The target was the MazF-family toxin component of a toxin-antitoxin system from Lactobacillaceae.

Target sequence: MKIENTDIVYAYVRFSDKSGGKSRPVLIFQMPGYPLIAYKITSRYDNKPDYLKRVFYEIKHWQEAGLRKKSWVDTAFKIDMNRLQIVSIFGQLHIEDVIGLRDFINQL

Starting nanobody, numbered sequentially along the chain: EVQLVESGGGQVETGGSLRLSCQASGSTSSIEVMAWFRQRPGKEREFVATINISRGIPTYGSSVKGRFTISRDNAKSTVYLQMNSLKPEDTAVYYCYADYNARYSWGQGTQVTVSS

Here is the predicted structure of the unmutated complex.
């Protein structure tokens, strides 16, 4: 199956130090003028410092996107596609969240 | 660039049907997603329906699910919104939207009025 822009996938993400990796949900996403990359998706928000929370986009339609619980896109946690081994596709980010995330990133 | 032109709006009685069309022109081969949004009087623009072009999978807003159907012409230049069982609360300006190469376009909108 072909991976597309706005896909939410479960992927093995290699650590940058090559010591191993961790499987996690990630968003495949492309901003205008930038290459396609992945962003970390997390359900852990409340325990973060405020400066980190400022770069977390709250996914409005997480259930329709195939996620099991309320989740955020960590816009500061960017992952090159070559660090990913795709395990499965959960779904796609809802169009309202595509628009919202694009606007969120542009305001940073 | 992609330009979008909506058509098919008008006035219809409660329970009636309308079919909206959105014709795309320009760089249409790059379109990845097409969608319909609407703006009801005094409200913000809200999602109605979307279709992923390569996968053909539609998604609907909760207020229209089961009543509206989004579809696309095989030529991939036009999408439709079949609106059945219309209610007065469906009265709005309906906008076409396209996403392509991380860029996007909105149409000018077409008015739909559902009378009681």

All structures and outcomes here came from computational predictions, and no affinity was measured.

Step 1 mutated arginine 55 to glycine in CDR2, and the result was expected to be a much weaker binder than the starting baseline. Arg55 had formed salt bridges with the target's Glu4 and Asp7 and a hydrogen bond to its Lys2 backbone. Glycine could offer none of this, which probably explains why no reliable complex was predicted.

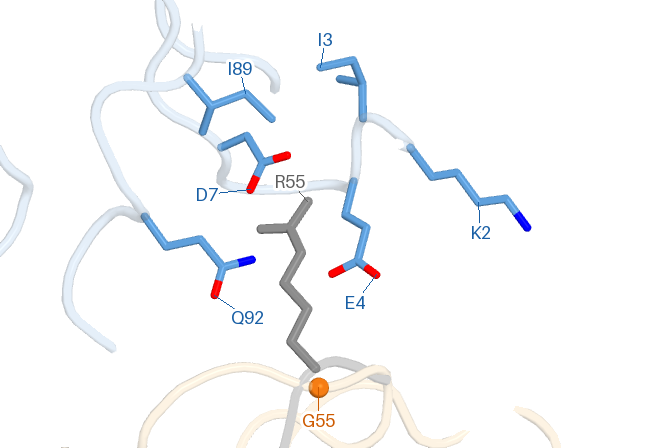
Arginine 55 to glycine, overlaid on the earlier pose near Lys2, Glu4 and Asp7, with the old side chain gray, the new residue orange and the target's residues blue. Dashes in these pictures mark polar contacts in a single prediction; a bond that most other predictions lack is treated as absent in the text.

Changing asparagine 52 to histidine in step 2 gave a design expected to bind more weakly. Asn52, in CDR2, had hydrogen-bonded to the target's Glu4 and Gln92. Histidine kept only the Gln92 bond, and its added packing there apparently did not make up for losing Glu4.

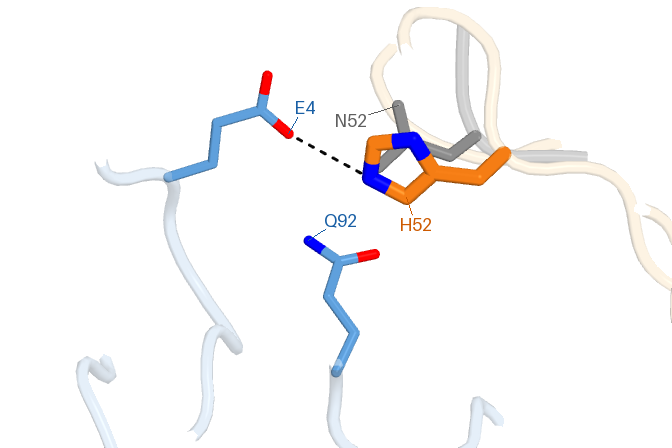
Asparagine 52 to histidine, with the target's Glu4 and Gln92.

Step 3, alanine 102 to serine in CDR3, was expected to yield a weaker binder. Both side chains rested against the target's Gln30, so the contacts offered little explanation. The hydroxyl may have added bulk and polarity without finding a partner.

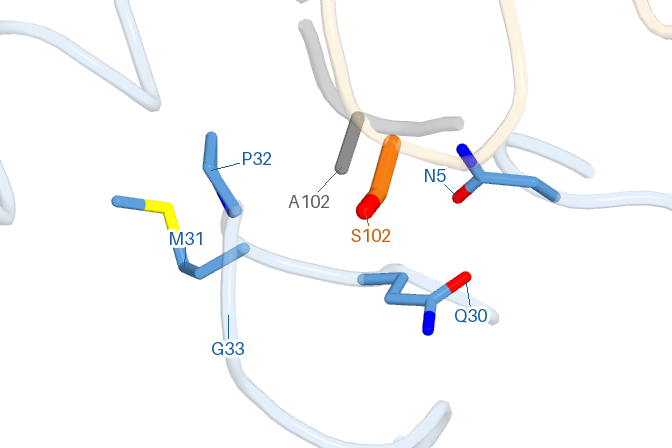
Alanine 102 to serine, beside the target's Gln30, Met31 and Pro32.

With valine 33 to threonine in step 4, expected binding was about the same. These similarly shaped side chains both only grazed the target's Ile95 from CDR1, and the baseline kept valine.

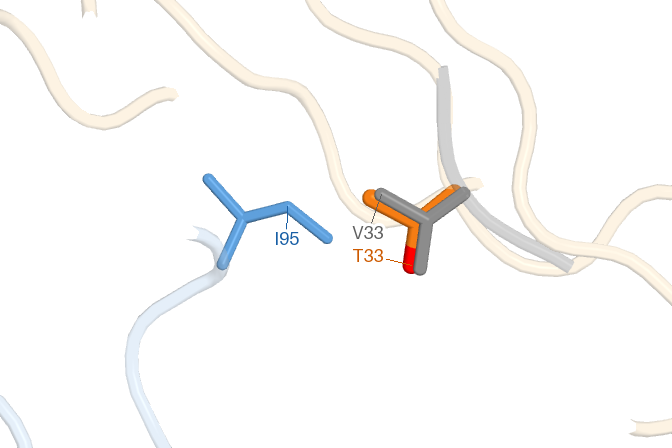
Valine 33 to threonine, near the target's Ile95.

Step 5 combined threonine 50 to glycine with serine 54 to aspartate, for a design expected to be a far weaker binder. In CDR2, Thr50 had brushed the target's Ile95 and Ser54 had hydrogen-bonded to its Glu4. The variant had no trustworthy pose. Repulsion between aspartate and Glu4 was plausible, but neither mutation was tested alone.

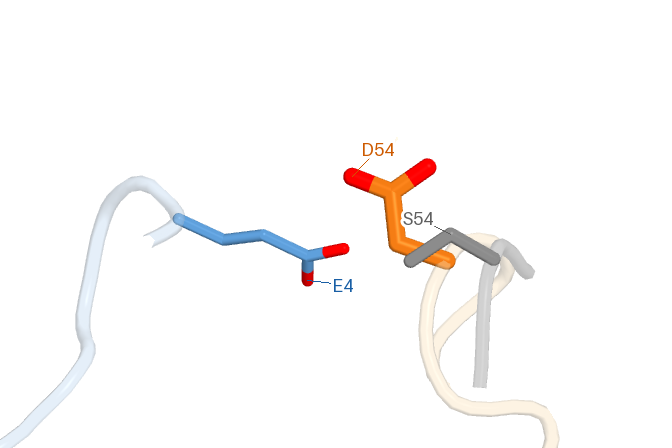
Serine 54 to aspartate, overlaid on the earlier pose beside the target's Glu4.

Serine 54 to proline and tyrosine 104 to leucine, in step 6, were also expected to make a much weaker binder. Proline removed the hydroxyl that bonded to the target's Glu4, and leucine replaced a CDR3 ring that lay against its Arg102. Either could have contributed, and the binder could not be placed with confidence.

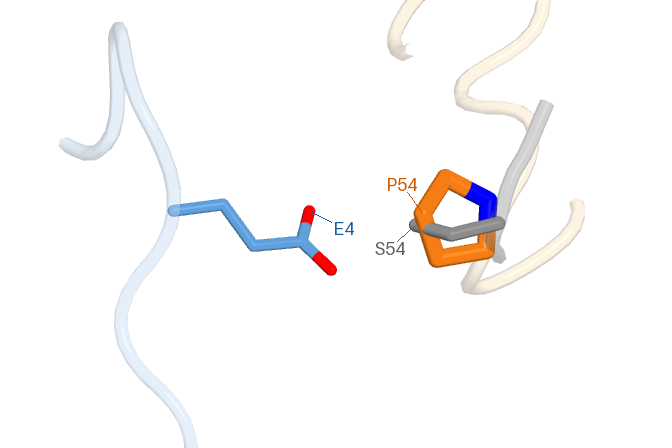
Serine 54 to proline, next to the target's Glu4.

In step 7, serine 54 to arginine and aspartate 99 to leucine produced a design expected to be a much stronger binder. Arg54 turned the hydrogen bond with the target's Glu4 into a salt bridge and packed against it too. In CDR3, Leu99 gave up aspartate's salt bridge to the target's Arg102 and settled against Ile95 and Val98, the nonpolar face of a helix. The binder's Glu32 also gained a hydrogen bond to the target's Asn5. Both new side chains seemed to suit their surroundings, though the credit could not be divided, and both entered the baseline.

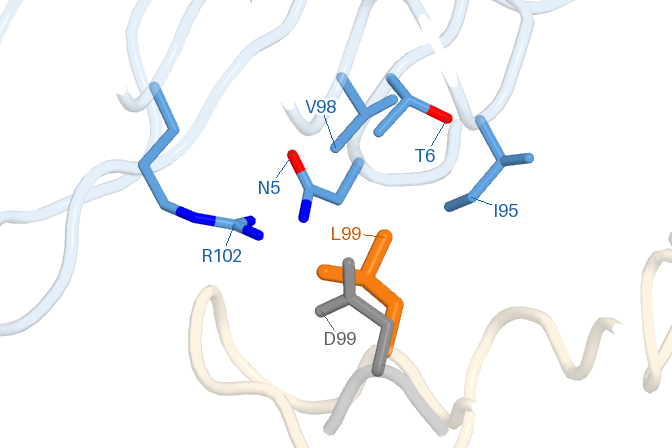
Aspartate 99 to leucine, with the target's Ile95, Val98 and Arg102.

Step 8 changed arginine 55 to tyrosine, and a far weaker binder was expected. Tyrosine made only glancing contact with the target's Asp7 and Ile89, losing arginine's salt bridges and backbone hydrogen bond. The binder's Arg54 picked up Asp7, but its Asn52 let go of Glu4. Together with the glycine result, this suggested that position 55 needed arginine's charge and hydrogen bonding, and that bulk was no substitute.

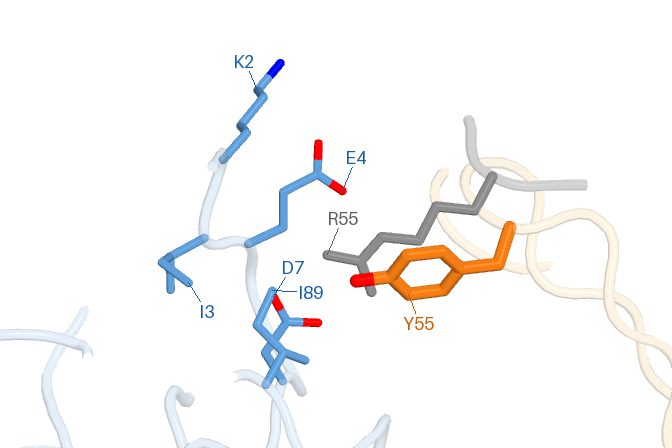
Arginine 55 to tyrosine, near the target's Lys2, Glu4, Asp7 and Ile89.

Arginine 54 to tyrosine, threonine 59 to proline and tyrosine 104 to asparagine made up step 9, which was expected to give a much weaker binder. The mutations removed a salt bridge to the target's Glu4, stiffened the CDR2 backbone near its His94 and took the ring away from its Arg102. No dependable pose emerged, and the cause could not be narrowed down.

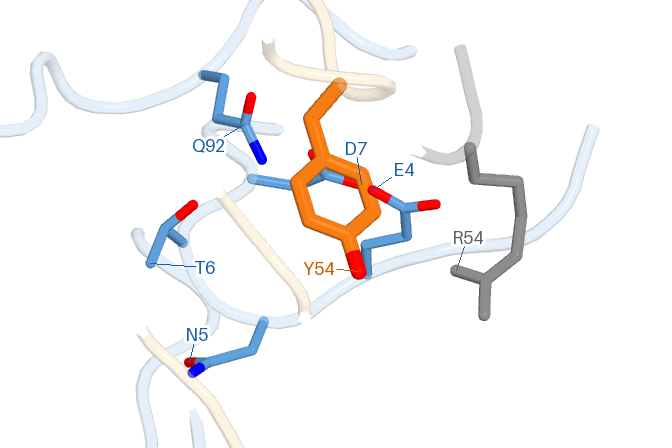
Arginine 54 to tyrosine, overlaid on the earlier pose near the target's Glu4 and Asp7.

Step 10, alanine 102 to glycine, was expected to make a stronger binder. Alanine had pressed against the target's Gln30, Met31 and Pro32, whereas glycine touched this loop only lightly, and the binder's Leu99 lost its packing on the target's Ile95. Reduced contact did not explain the gain, but given the serine result, CDR3 may have benefited from less crowding or a freer backbone. Gly102 joined the baseline.

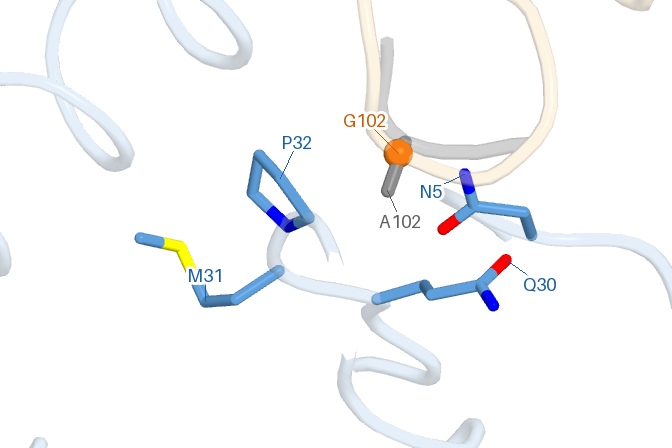
Alanine 102 to glycine, with the target's Asn5, Gln30, Met31 and Pro32.

A design with glutamate 32 to threonine and tyrosine 104 to isoleucine, step 11, was expected to be a weaker binder. The shorter Thr32 in CDR1 lost the hydrogen bond and packing with the target's Asn5, a possible cause. Ile104 still lay against the target's Arg102, which now hydrogen-bonded to the binder's Gly102 backbone in place of Tyr97.

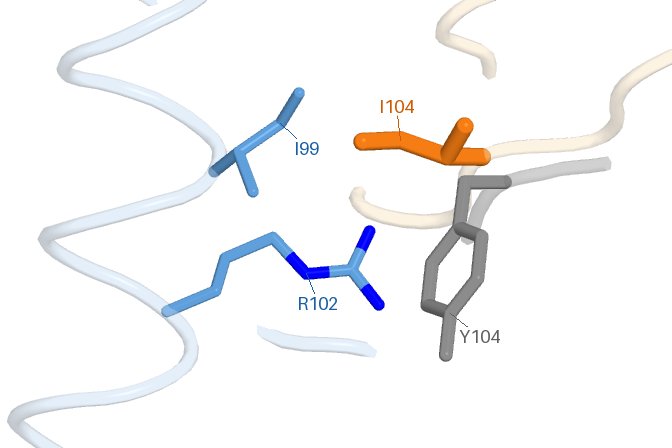
Tyrosine 104 to isoleucine, beside the target's Ile99 and Arg102.

Step 12 brought together arginine 54 to proline, glycine 102 to arginine and tyrosine 104 to phenylalanine, and the variant was expected to bind far more weakly. It had no credible pose. Phenylalanine preserved the ring that had met the target's Arg102, so the likelier suspects were losing Arg54 beside the target's Glu4 and putting a long side chain by its Gln30 to Pro32 loop.

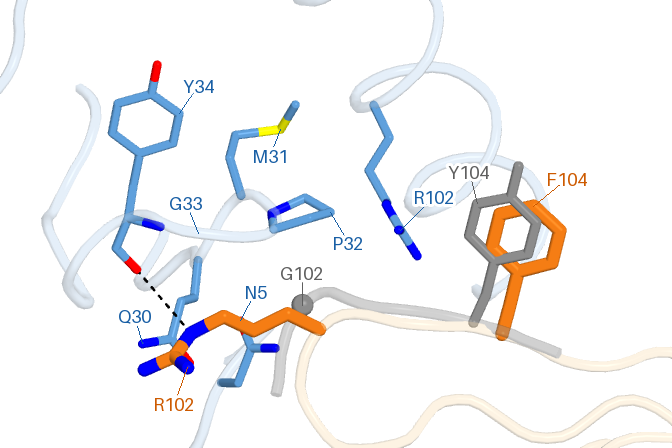
Glycine 102 to arginine and tyrosine 104 to phenylalanine, with the target's Gln30, Pro32 and Arg102.

For step 13, glutamate 32 to leucine with leucine 99 to tyrosine, a much weaker binder was expected. Leu32 packed against the target's Glu4 and Asn5 but could not hydrogen-bond to them. Tyr99 bonded to Asn5 instead and touched Thr6, Ile95 and Val98, where leucine had packed only against Val98. The broader contact did not account for the drop, though a greasy residue among polar groups or an oversized ring might have.

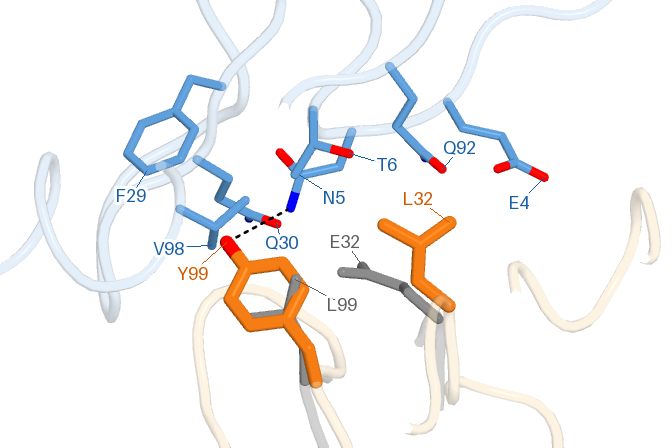
Leucine 99 to tyrosine and glutamate 32 to leucine, with the target's Glu4, Asn5, Thr6 and Val98.

Step 14 paired arginine 55 to leucine with asparagine 101 to isoleucine and was expected to give a far weaker binder. No convincing complex was predicted. Asn101 in CDR3 had only skimmed the target's Gln30 and Pro32, so the earlier results pointed to Arg55's lost bonds with Lys2, Glu4 and Asp7 as the likelier cause.

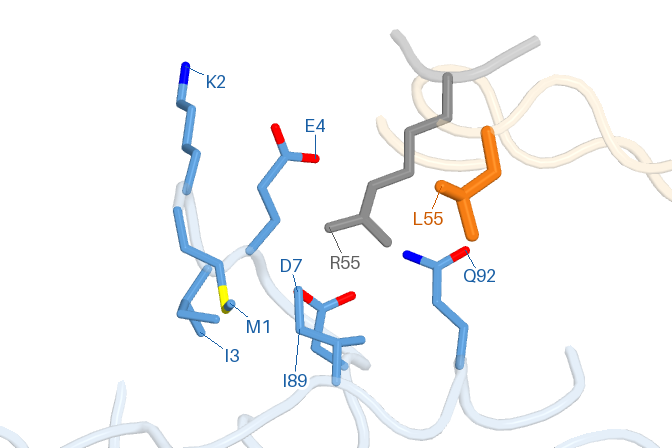
Arginine 55 to leucine, near the target's Lys2, Glu4 and Asp7.

Tyrosine 97 to phenylalanine plus arginine 103 to methionine, both in CDR3, left expected binding essentially unchanged in step 15. Phe97 stayed against the target's Ile95 and Ile99 but lost the hydrogen bond to its Arg102, which bonded to the binder's Gly102 backbone. Met103 covered the target's Pro32 as arginine had, and the binder's Tyr104 gained packing on Ile99. Neither mutation was kept.

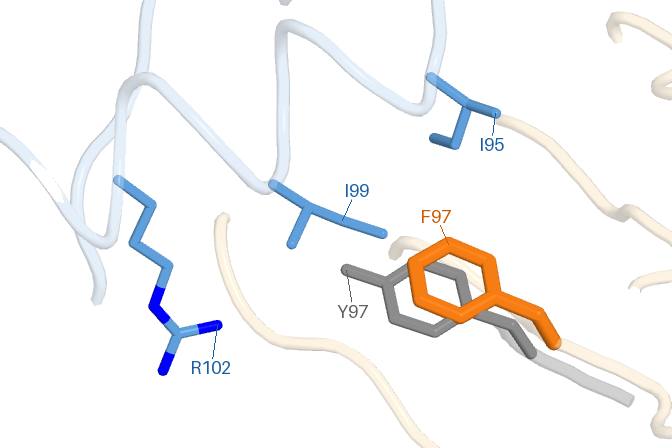
Tyrosine 97 to phenylalanine, with the target's Ile95, Ile99 and Arg102.

Step 16, tyrosine 104 to histidine, was expected to be about as strong a binder as the baseline and was not adopted. Histidine kept the packing on the target's Arg102 and added a hydrogen bond. That may have been offset as the binder's Tyr97 lost its own bond to Arg102 and Thr50 lost its packing on the target's Ile95.

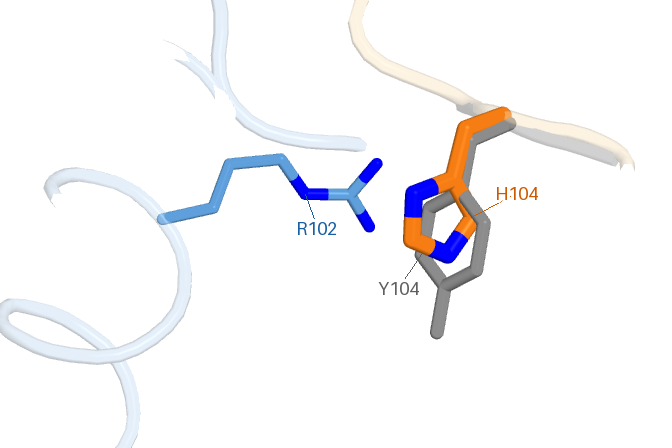
Tyrosine 104 to histidine, beside the target's Arg102.

In step 17, tyrosine 97 to phenylalanine alone made no real difference to expected binding. The ring still met the target's Ile95 and Ile99, and the binder's Gly102 backbone again took over the hydrogen bond to the target's Arg102. The hydroxyl therefore seemed dispensable, although the baseline retained it.

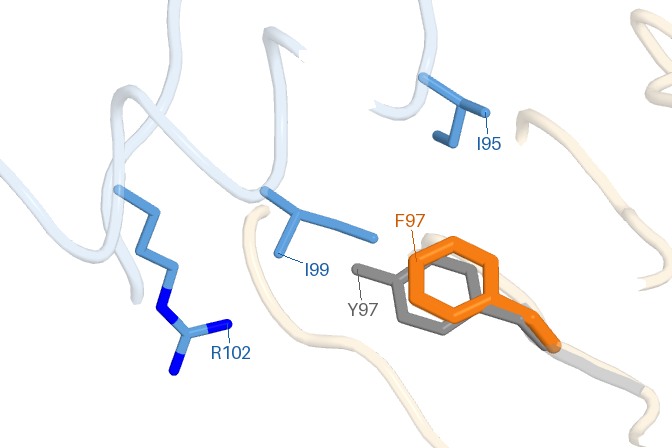
Tyrosine 97 to phenylalanine, against the target's Ile95, Ile99 and Arg102.

Threonine 50 to alanine, threonine 59 to alanine and tyrosine 97 to arginine, in step 18, were expected to make a much weaker binder. Thr50 and Tyr97 had both packed against the target's Ile95, while Thr59 had been marginal, near its His94. The pose became uncertain. A positive charge facing the target's isoleucines and Arg102 looked unfavorable, but that mutation was not isolated.

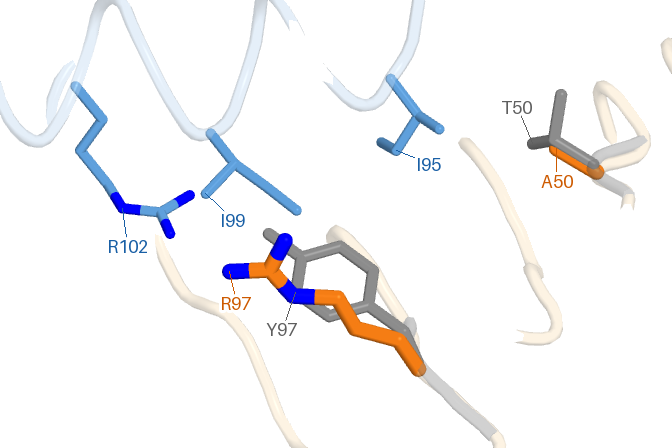
Tyrosine 97 to arginine and threonine 50 to alanine, overlaid on the earlier pose near the target's Ile95, Ile99 and Arg102.

Step 19 changed asparagine 52 to arginine, arginine 103 to tyrosine and tyrosine 104 to glutamine, giving a design expected to be a stronger binder. Unlike histidine, Arg52 held on to the target's Glu4, now through a salt bridge. It also hydrogen-bonded to Thr6 and the Asn5 backbone, and packed against Gln92 in place of asparagine's bond. Tyr103 stayed on the target's Pro32 and added a hydrogen bond to the Gly33 backbone. Gln104 and the binder's Gly102 backbone both bonded to the target's Arg102, replacing Tyr97's bond, while framework Trp106 gained packing on the target's Ile99. The richer polar network plausibly helped, and all three mutations were kept without any one being singled out.

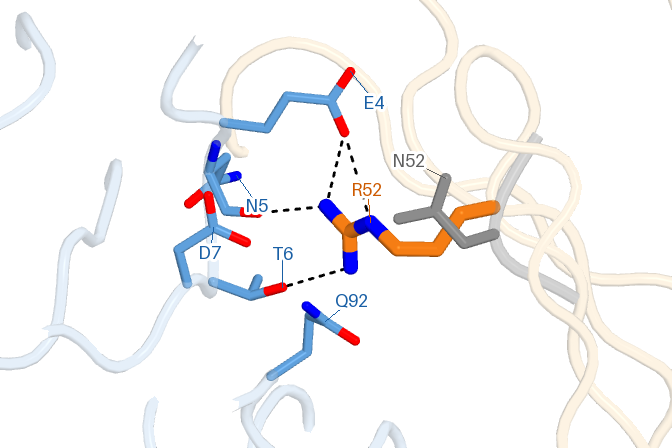
Asparagine 52 to arginine, with the target's Glu4, Asn5, Thr6 and Gln92.

That design was the best overall, with a confidently modelled interface, and was expected to be a much stronger binder than the start. It carried Arg52, Arg54, Leu99, Gly102, Tyr103 and Gln104.

Final sequence: EVQLVESGGGQVETGGSLRLSCQASGSTSSIEVMAWFRQRPGKEREFVATIRIRRGIPTYGSSVKGRFTISRDNAKSTVYLQMNSLKPEDTAVYYCYALYNGYQSWGQGTQVTVSS

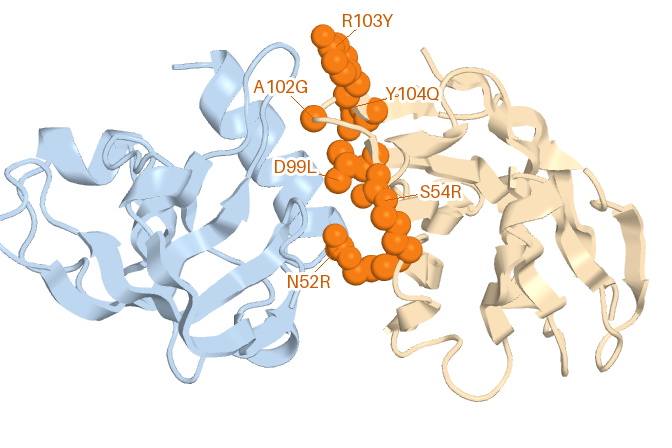
The final complex, with the target pale blue, the binder pale orange and the side chains that differ from the start as orange spheres.

The predictions favored positive charge in CDR2 facing the target's Glu4 and Asp7. Arg55 had the clearest support, while Arg52 and Arg54 arrived in combinations. Nearby, both designs that gave up the binder's Glu32 and its bond to the target's Asn5 fared worse, though each carried another mutation.

Against the target's Ile95, Val98 and Ile99, the favored design presented a largely nonpolar surface: framework Phe37, Phe47 and Trp106, along with Thr50, Leu99 and an aromatic ring at 97, where tyrosine and phenylalanine did equally well. Farther along CDR3, the predictions preferred glycine at 102. Tyr103 on the target's Pro32 and Gln104 on its Arg102 fitted well, though both positions tolerated alternatives.

They argued against replacing Arg55, putting histidine at 52 or enlarging the binder's residue 102. With less certainty, since these came only in combinations, they also disfavored aspartate, proline or tyrosine at 54, arginine at 97 and tyrosine at 99.